Target, a B3 domain-containing protein from Ericales: MDDLNYAPQEPEMWPVSKVLTSSDTSISNAKLHFPKHPFQDRVVEQMGADQKRTLNTDSFRLVVQVVDNDTNEHREMILTNVGCGYNLSSMWGEVIRKKNLKAKQVIRVRWADDCLHFTVPPQSD

Starting nanobody, numbered sequentially rather than by an antibody scheme: QVQLQESGGGLVQAGGSLRLSCAASGNVSSILGTGWYRQAPGKEREFVAAILRSGDTEYADSVKGRFTISRDNAKNTVYLQMNSLKPEDTAVYYCASLNLGYWGQGTQVTVSS

Modelled complex:
């Protein structure tokens, strides 16, 4: 018995989760939408000052590195402030196709090392 | 650091064409995408077109079919080919790195009727 090795639980590693909609998984739409909260607070606010300024003031488009944590593939995508939230576009359609994404799956995202990381856990309901 | 230098602006009659250039220098390998924005007098700066390192492009609806963005990797230069120009296209055109926040100084495009 070794209860002295107890440590506090780590903070949540994936601070944003979203249930994918039919629109998010539509090849013809090819855009992933994040409602403004909590994405703004937990992803955008972690970005560098220049990235936040570009995204929030005079440019609605920011190119970001997107890392698929399930496959380690890197893609460049466009993150756009659309007022009610944010759209991730450009190579998102390829992600839908390659991972065979469907509505009701859960995507989880975080900002780390100047990249947008995501995972789509297996066996999501 | 990255420096961006626009060129190719000028005065052109409606229906005419211009090609803008955006030459990048410095740590160019850090640029993930290059965009063109424009600002007309008394208006907010607006998105025109973007090209990503991957080659993917995006255009504002107001310029689709008339403007083409392209890249010459050997020269580290991004081009904006502007055809069928209209007086409404009159603006200062800026190139920008879309991931780094660097902007060029701008180049004036004036389209006369």
């Amino acid at each position: 018995m070794d209860d002295l090795n107890y440590a506090p639980q780590e903070p949540e590693m994936w601070p944003v989760s979203k249930v994918l909609t039919s629109s998010d998984t539509s090849i013809s739409n090819a855009k992933l939408h994040f409602p403004k909260h909590p994405f703004q607070d937990r992803v955008v606010e972690q970005m560098g000052a220049d990235q936040k300024r570009t995204l929030n003031t005079d440019s609605f488009r920011l190119v970001v590195q997107v890392v698929d944590n399930d496959t380690n593939e890197h893609r460049e995508m466009i993150l756009t402030n659309v007022g009610c939230g944010y759209n991730l576009s450009s190579m998102w359609g390829e992600v839908i196709r390659k991972k065979n994404l469907k509505a009701k799956q859960v995507i989880r995202v975080r900002w780390a090392d100047d990249c947008l990381h995501f995972t789509v856990p297996p066996q999501s309901d | 650091q990255v420096q961006l230098q626009e060129s190719g602006g000028g005065l052109v009659q409606a229906g005419g064409s211009l090609r803008l250039s955006c030459a990048a220098s410095g740590n160019v390998s850090s640029i993930l995408g290059t965009g063109w924005y424009r600002q007309a007098p008394g208006k907010e700066r607006e998105f025109v077109a973007a090209i990503l390192r991957s080659g993917d492009t995006e255009y504002a609806d107001s310029v689709k079919g008339r403007f083409t963005i392209s890249r010459d990797n050997a020269k580290n230069t991004v081009y904006l080919q502007m055809n069928s120009l209209k007086p409404e296209d009159t603006a200062v055109y800026y190139c920008a790195s879309l991931n780094l926040g660097y902007w060029g100084q701008g180049t004036q495009v004036t389209v006369s009727s």

All structures and binding outcomes below are predictions from modelling the interface, not measurements.

## Variant 1

R53E/L98F greatly reduced predicted binding relative to the starting design, which remained the running best. Arg53 in CDR2 had formed a salt bridge with target Glu76, while Leu98 in CDR3 had packed against target Val63 and shared a backbone hydrogen bond with it. The variant could not be placed reliably. Repulsion between the two glutamates was a plausible cause, although the larger ring at 98 may have contributed.

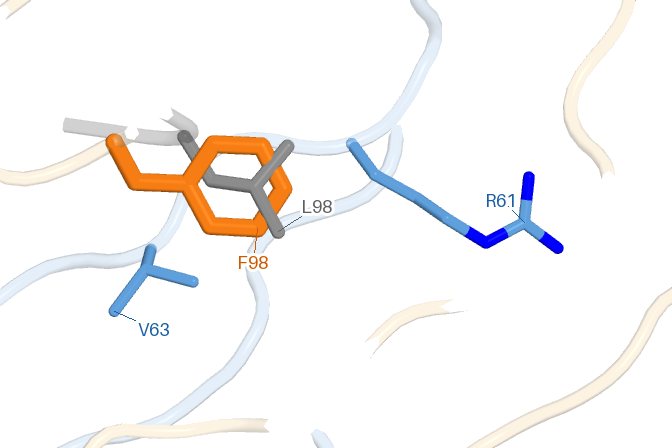
L98F overlaid on the earlier pose near target Arg61 and Val63, with the old side chain gray, the new one orange and target residues blue. These views use one predicted model apiece and draw its polar contacts as dashes; the text goes by what most predictions agree on, which may be fewer bonds.

## Variant 2

L52I/D56S greatly improved predicted binding and became the running best. In CDR2, Leu52 had rested on target Val63 and Ile78, whereas Ile52 lay against Glu76 and Ile78. Ser56 lacked the hydrogen bond from Asp56 to target Ser90, but binder Glu58 gained one to the Ser90 backbone. A β-branched residue at 52 may have fitted the target strands better, though neither replacement was tested alone.

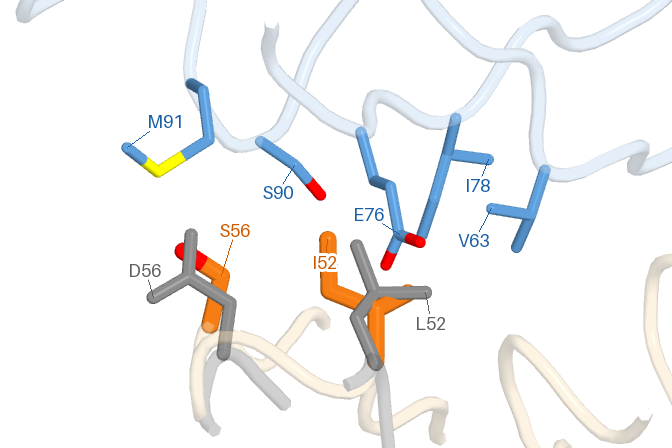
L52I/D56S with target Val63, Glu76, Ile78 and Ser90.

## Variant 3

With I52L/R53L, predicted affinity was much lower. The replacements removed the isoleucine lying against target Glu76 and Ile78 and the arginine that paired with Glu76. No dependable binding mode emerged, perhaps partly because leucine cannot complement that negative charge.

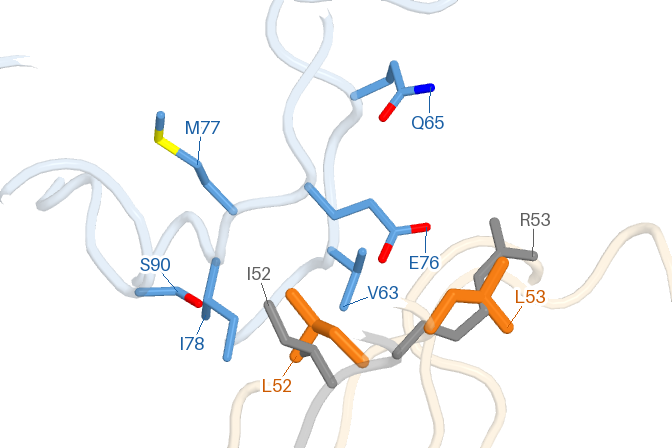
I52L/R53L with target Val63, Glu76 and Ile78.

## Variant 4

L32Y/I52F was expected to be a much weaker binder. Leu32 in CDR1 had contacted target Val63, and Ile52 had covered target Glu76 and Ile78. Two aromatic rings may have crowded this patch, but the modelled complex was too uncertain to show it.

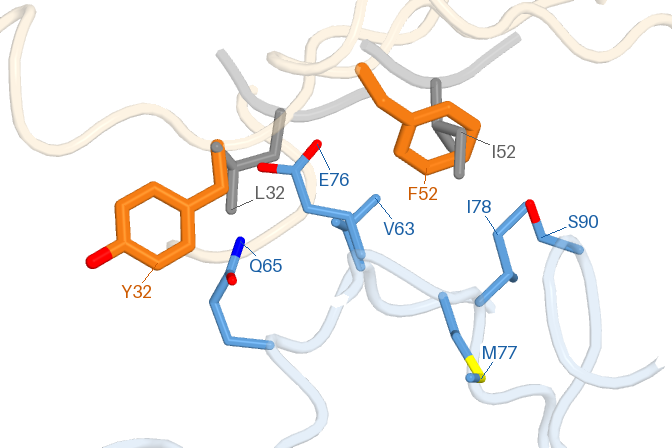
L32Y/I52F near target Val63, Glu76 and Ile78.

## Variant 5

G33Y/E58T sharply reduced predicted binding and left the binder's placement unresolved. Gly33 in CDR1 had only grazed target Val63. Glu58 in CDR2 had engaged the target extensively, through a salt bridge to Arg61, packing against Ile78, and hydrogen bonds to Ser89 and the Ser90 backbone. A short, neutral threonine probably could not sustain that network.

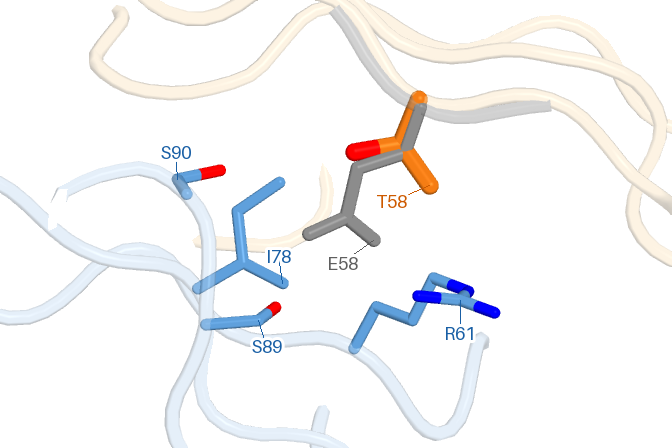
E58T overlaid on the earlier pose, with target Arg61, Ile78, Ser89 and Ser90.

## Variant 6

Predicted affinity was far lower for S54G/G101R. Binder Ser54 had lightly touched target Met91, and Gly101 in CDR3 had brushed target Thr54 and Asp58. These marginal contacts did not explain the loss, and the variant gave no reliable complex to inspect.

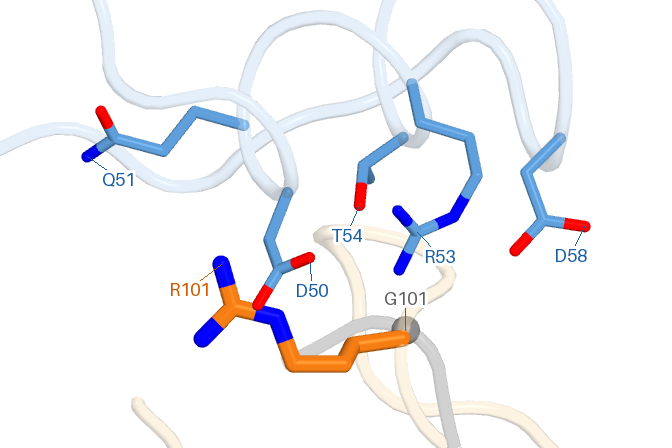
G101R overlaid on the earlier pose near target Thr54 and Asp58.

## Variant 7

G33Y/L98S strongly reduced predicted binding. Tyr33 packed against target Arg61 and Val63. Ser98 hydrogen-bonded to target Ser59 and the Arg61 backbone, but lost the packing and backbone pairing that Leu98 had with Val63, which binder Asn99 now engaged. Binder Arg53 also lost its packing against target Glu76, and binder Glu58 its bond to target Ser90. The new contacts apparently did not compensate for those displaced.

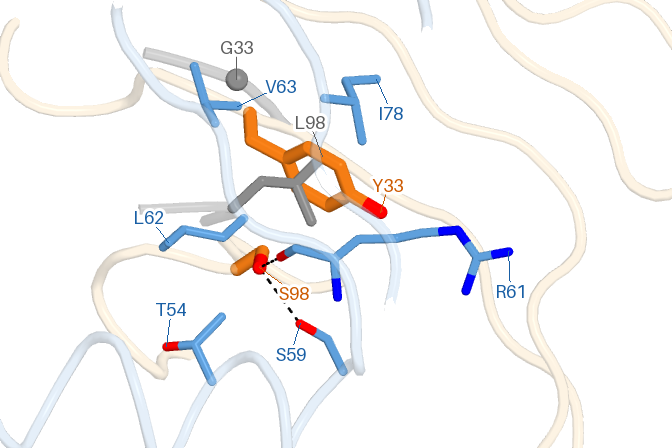
G33Y/L98S with target Ser59, Arg61 and Val63.

## Variant 8

G33A/E58D gave a much lower predicted affinity. Ala33, like glycine, made only glancing contact with target Val63. Asp58 kept the charge but lost the salt bridge to target Arg61 and the hydrogen bonds to Ser89 and Ser90, suggesting that glutamate's extra reach mattered. Elsewhere, binder Leu98 disengaged from target Val63, and binder Arg53 stopped packing against target Glu76.

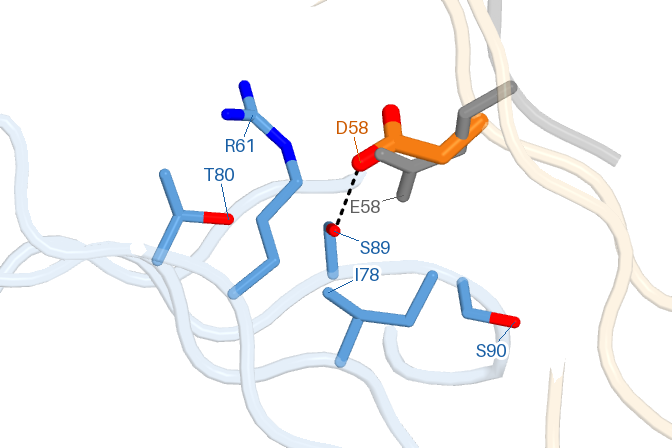
E58D with target Arg61, Ile78, Thr80, Ser89 and Ser90.

## Variant 9

A far weaker binder was predicted for E58I/L98H, with no well-defined complex. Isoleucine could not reproduce the polar bonds from Glu58 to target Arg61, Ser89 and Ser90. Histidine was probably also a poorer partner than Leu98 for the nonpolar target Val63.

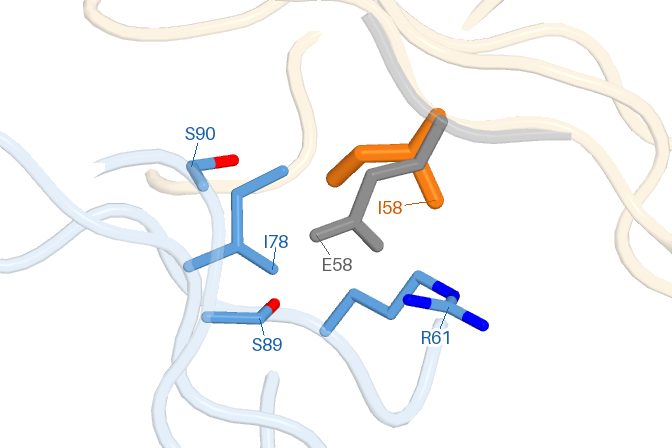
E58I overlaid on the earlier pose, with target Arg61, Ile78, Ser89 and Ser90.

## Variant 10

G33F/N99W substantially reduced predicted binding. Where Gly33 and Asn99 had scarcely reached the target, both new rings packed against its Val63, and Phe33 also met its Glu76. Binder Leu32 lost its own contact with Val63, so the added bulk may have disrupted the existing fit.

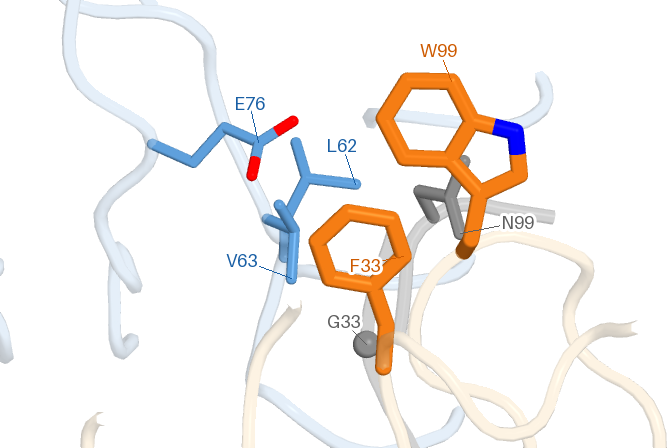
G33F/N99W with target Leu62, Val63 and Glu76.

## Variant 11

T34W/I52V gave a higher predicted affinity and became the running best. Val52 retained the packing of Ile52 against target Glu76 and Ile78 and added Val63, consistent with a smaller β-branched side chain sitting more snugly. Binder position 34 had no persistent target contact before or after, although an indirect contribution from tryptophan could not be excluded.

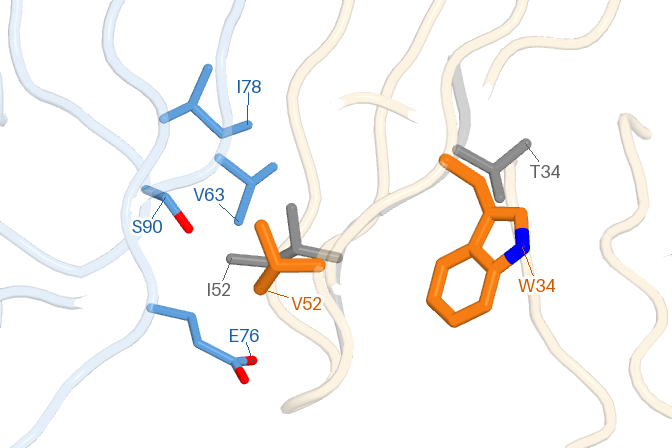
T34W/I52V with target Val63, Glu76 and Ile78.

## Variant 12

For G33D/E58Q, predicted binding was greatly reduced and the binder's position was uncertain. In the running best, Glu58 had packed against target Ile78 and hydrogen-bonded to Ser89, while Gly33 had skimmed target Val63. Removing a negative charge near target Arg61 and adding one beside nonpolar Val63 could each have been costly.

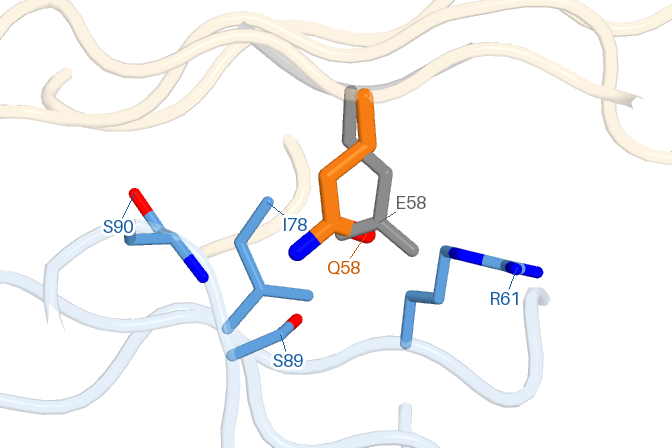
E58Q overlaid on the earlier pose, with target Arg61, Ile78, Ser89 and Ser90.

## Variant 13

R53S/G101K was expected to bind far more weakly. Serine could not maintain the salt bridge from binder Arg53 to target Glu76, and lysine added bulk where Gly101 had just reached target Thr54 and Asp58. No trustworthy complex was obtained, and either replacement may have been responsible.

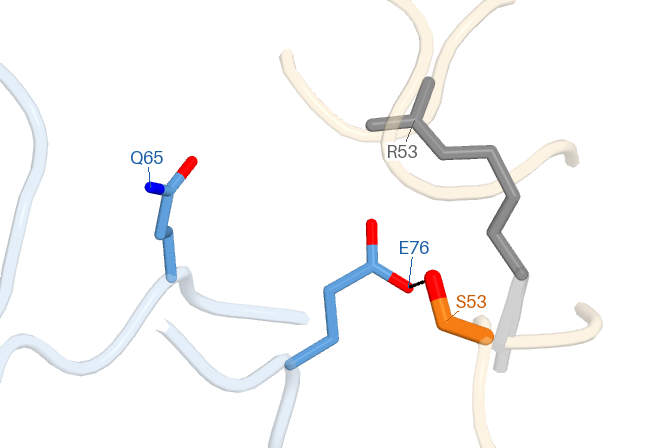
R53S with target Gln65 and Glu76.

## Variant 14

V52L/S56I lowered predicted affinity by a wide margin. Leu52 contacted target Val63, Glu76 and Ile78, just as valine had. Ile56 still packed against target Met91 but lost the hydrogen bonds that Ser56 had made to the side chain and backbone of target Ser90, a likely part of the cost.

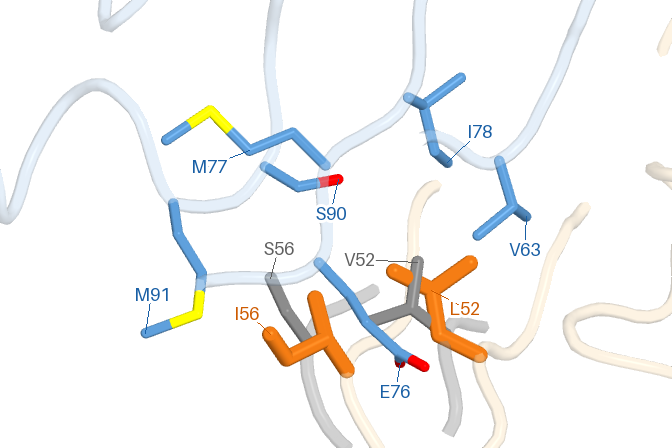
V52L/S56I with target Val63, Glu76, Ile78, Ser90 and Met91.

## Variant 15

S54R/S56K left predicted binding essentially unchanged and was not carried forward. Ser54 had hardly touched target Glu76, whereas Arg54 formed a salt bridge with it, hydrogen-bonded to the target His74 backbone and packed against Met91. Lys56 merely rested on target Ser90, giving up serine's hydrogen bonds and Met91 contact, and binder Leu32 left target Val63. Gains and losses may have cancelled.

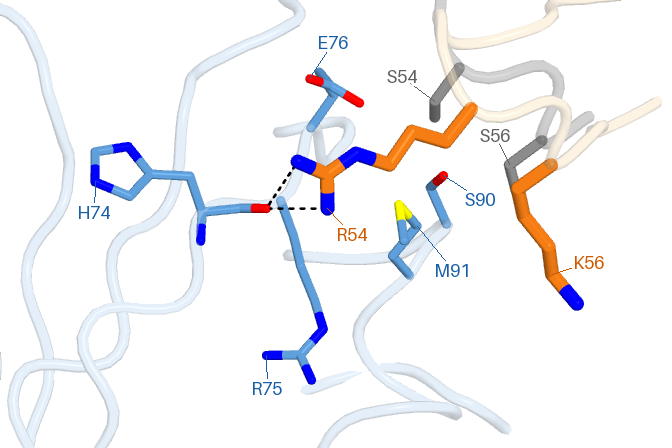
S54R/S56K with target His74, Glu76, Ser90 and Met91.

## Variant 16

Predicted binding was much reduced by V28T/V52L. Binder position 28 made no consistent target contact in either form. Leu52 kept valine's partners and added target Met77, but binder Ser56 lost a hydrogen bond to target Ser90. Together with variant 14, this suggested that leucine fitted less well than valine at 52.

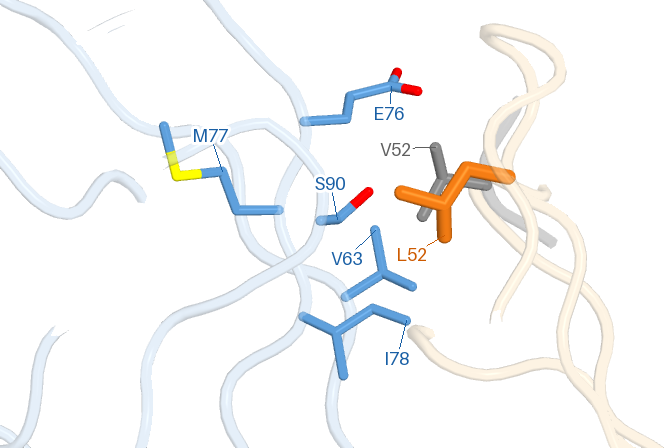
V52L with target Val63, Glu76, Met77, Ile78 and Ser90.

## Variant 17

S30R/S56D was expected to be a stronger binder and became the running best. Neither Ser30 nor Arg30 contacted the target steadily. Asp56 kept a hydrogen bond to target Ser90 and packed against Ser90 and Met91, though without serine's backbone bond. In the framework, Tyr37 and Arg45 gained packing against target Phe60, and Tyr37 left target Ser59 to bond with the Arg61 backbone. Binder Leu32 lost contact with target Val63. Covering Phe60 may have supplied the gain, which could not be assigned to either replacement.

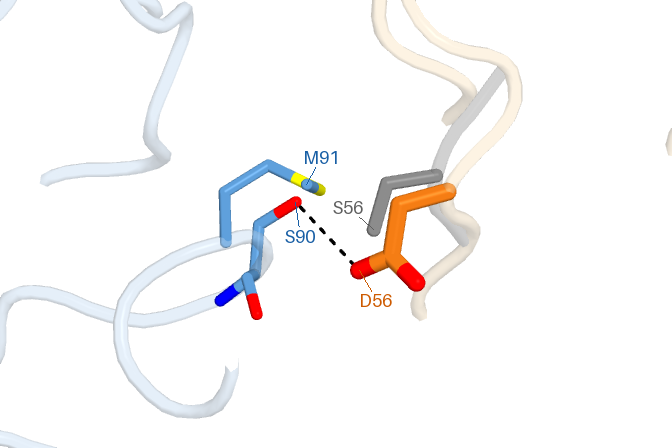
S56D with target Ser90 and Met91.

## Variant 18

L32R/S54L resulted in a far lower predicted affinity. Leu32 had lain against target Glu76; Arg32 instead met target Val63, while Leu54 packed against Glu76, which Ser54 had only grazed. Binder Tyr37 returned from target Arg61 to Ser59, binder Trp103 reached target Asp58, and both Tyr37 and Arg45 released target Phe60. Losing that framework arrangement plausibly contributed.

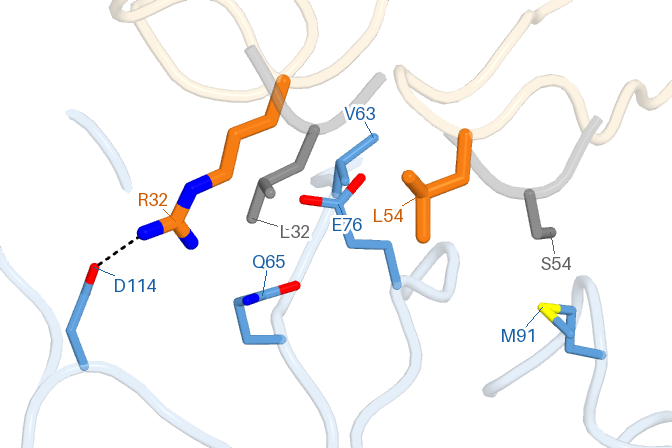
L32R/S54L with target Val63, Glu76 and Met91.

## Final design and what the predictions favored

The best design overall was variant 17: QVQLQESGGGLVQAGGSLRLSCAASGNVSRILGWGWYRQAPGKEREFVAAIVRSGDTEYADSVKGRFTISRDNAKNTVYLQMNSLKPEDTAVYYCASLNLGYWGQGTQVTVSS

It differed from the start by S30R/T34W/L52V, position 56 having returned to aspartate. Its predicted affinity was much higher than that of the starting design, and its interface was modelled with confidence. Of the retained replacements, only Val52 made steady contact with the target.

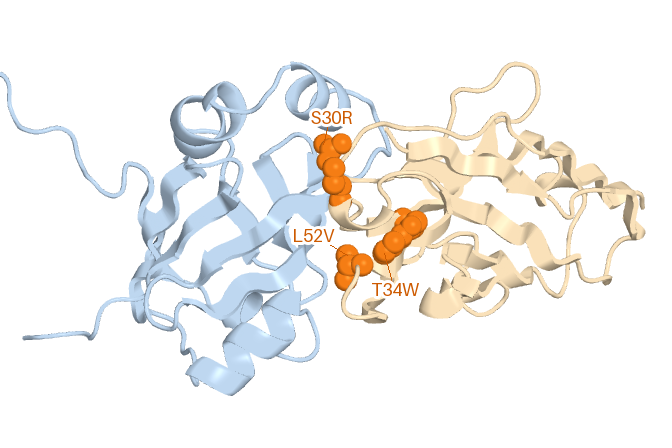
The final complex, with the target pale blue, the binder pale orange and the S30R/T34W/L52V side chains as orange spheres.

The predictions favored a CDR2 closely matched to the target's strands and adjoining loop, although paired replacements make each positional preference an inference. Binder position 52 did best with a compact β-branched residue, valine, over target Val63, Glu76 and Ile78. Arginine was preferred at 53 beside target Glu76, although the final model showed packing there without the salt bridge. Position 56 suited a short polar residue, aspartate or serine, near target Ser90. Position 58 favored both the length and the charge of glutamate for reaching target Arg61 and Ser89.

Outside CDR2, the models favored binder Leu98 packed and backbone-paired with target Val63, with Asn99 alongside, and binder Leu32 against target Glu76. Large framework side chains completed the interface, with Tyr37, Arg45 and Trp103 around target Phe60 and Phe47 against target Ser59 and Arg61.

The predictions argued against leucine or phenylalanine at binder position 52, isoleucine at 56, long basic residues at 101, and the tested replacements of Leu32, Gly33, Arg53, Glu58 and Leu98. Larger side chains often made new contacts, but these brought no predicted benefit when established ones were displaced.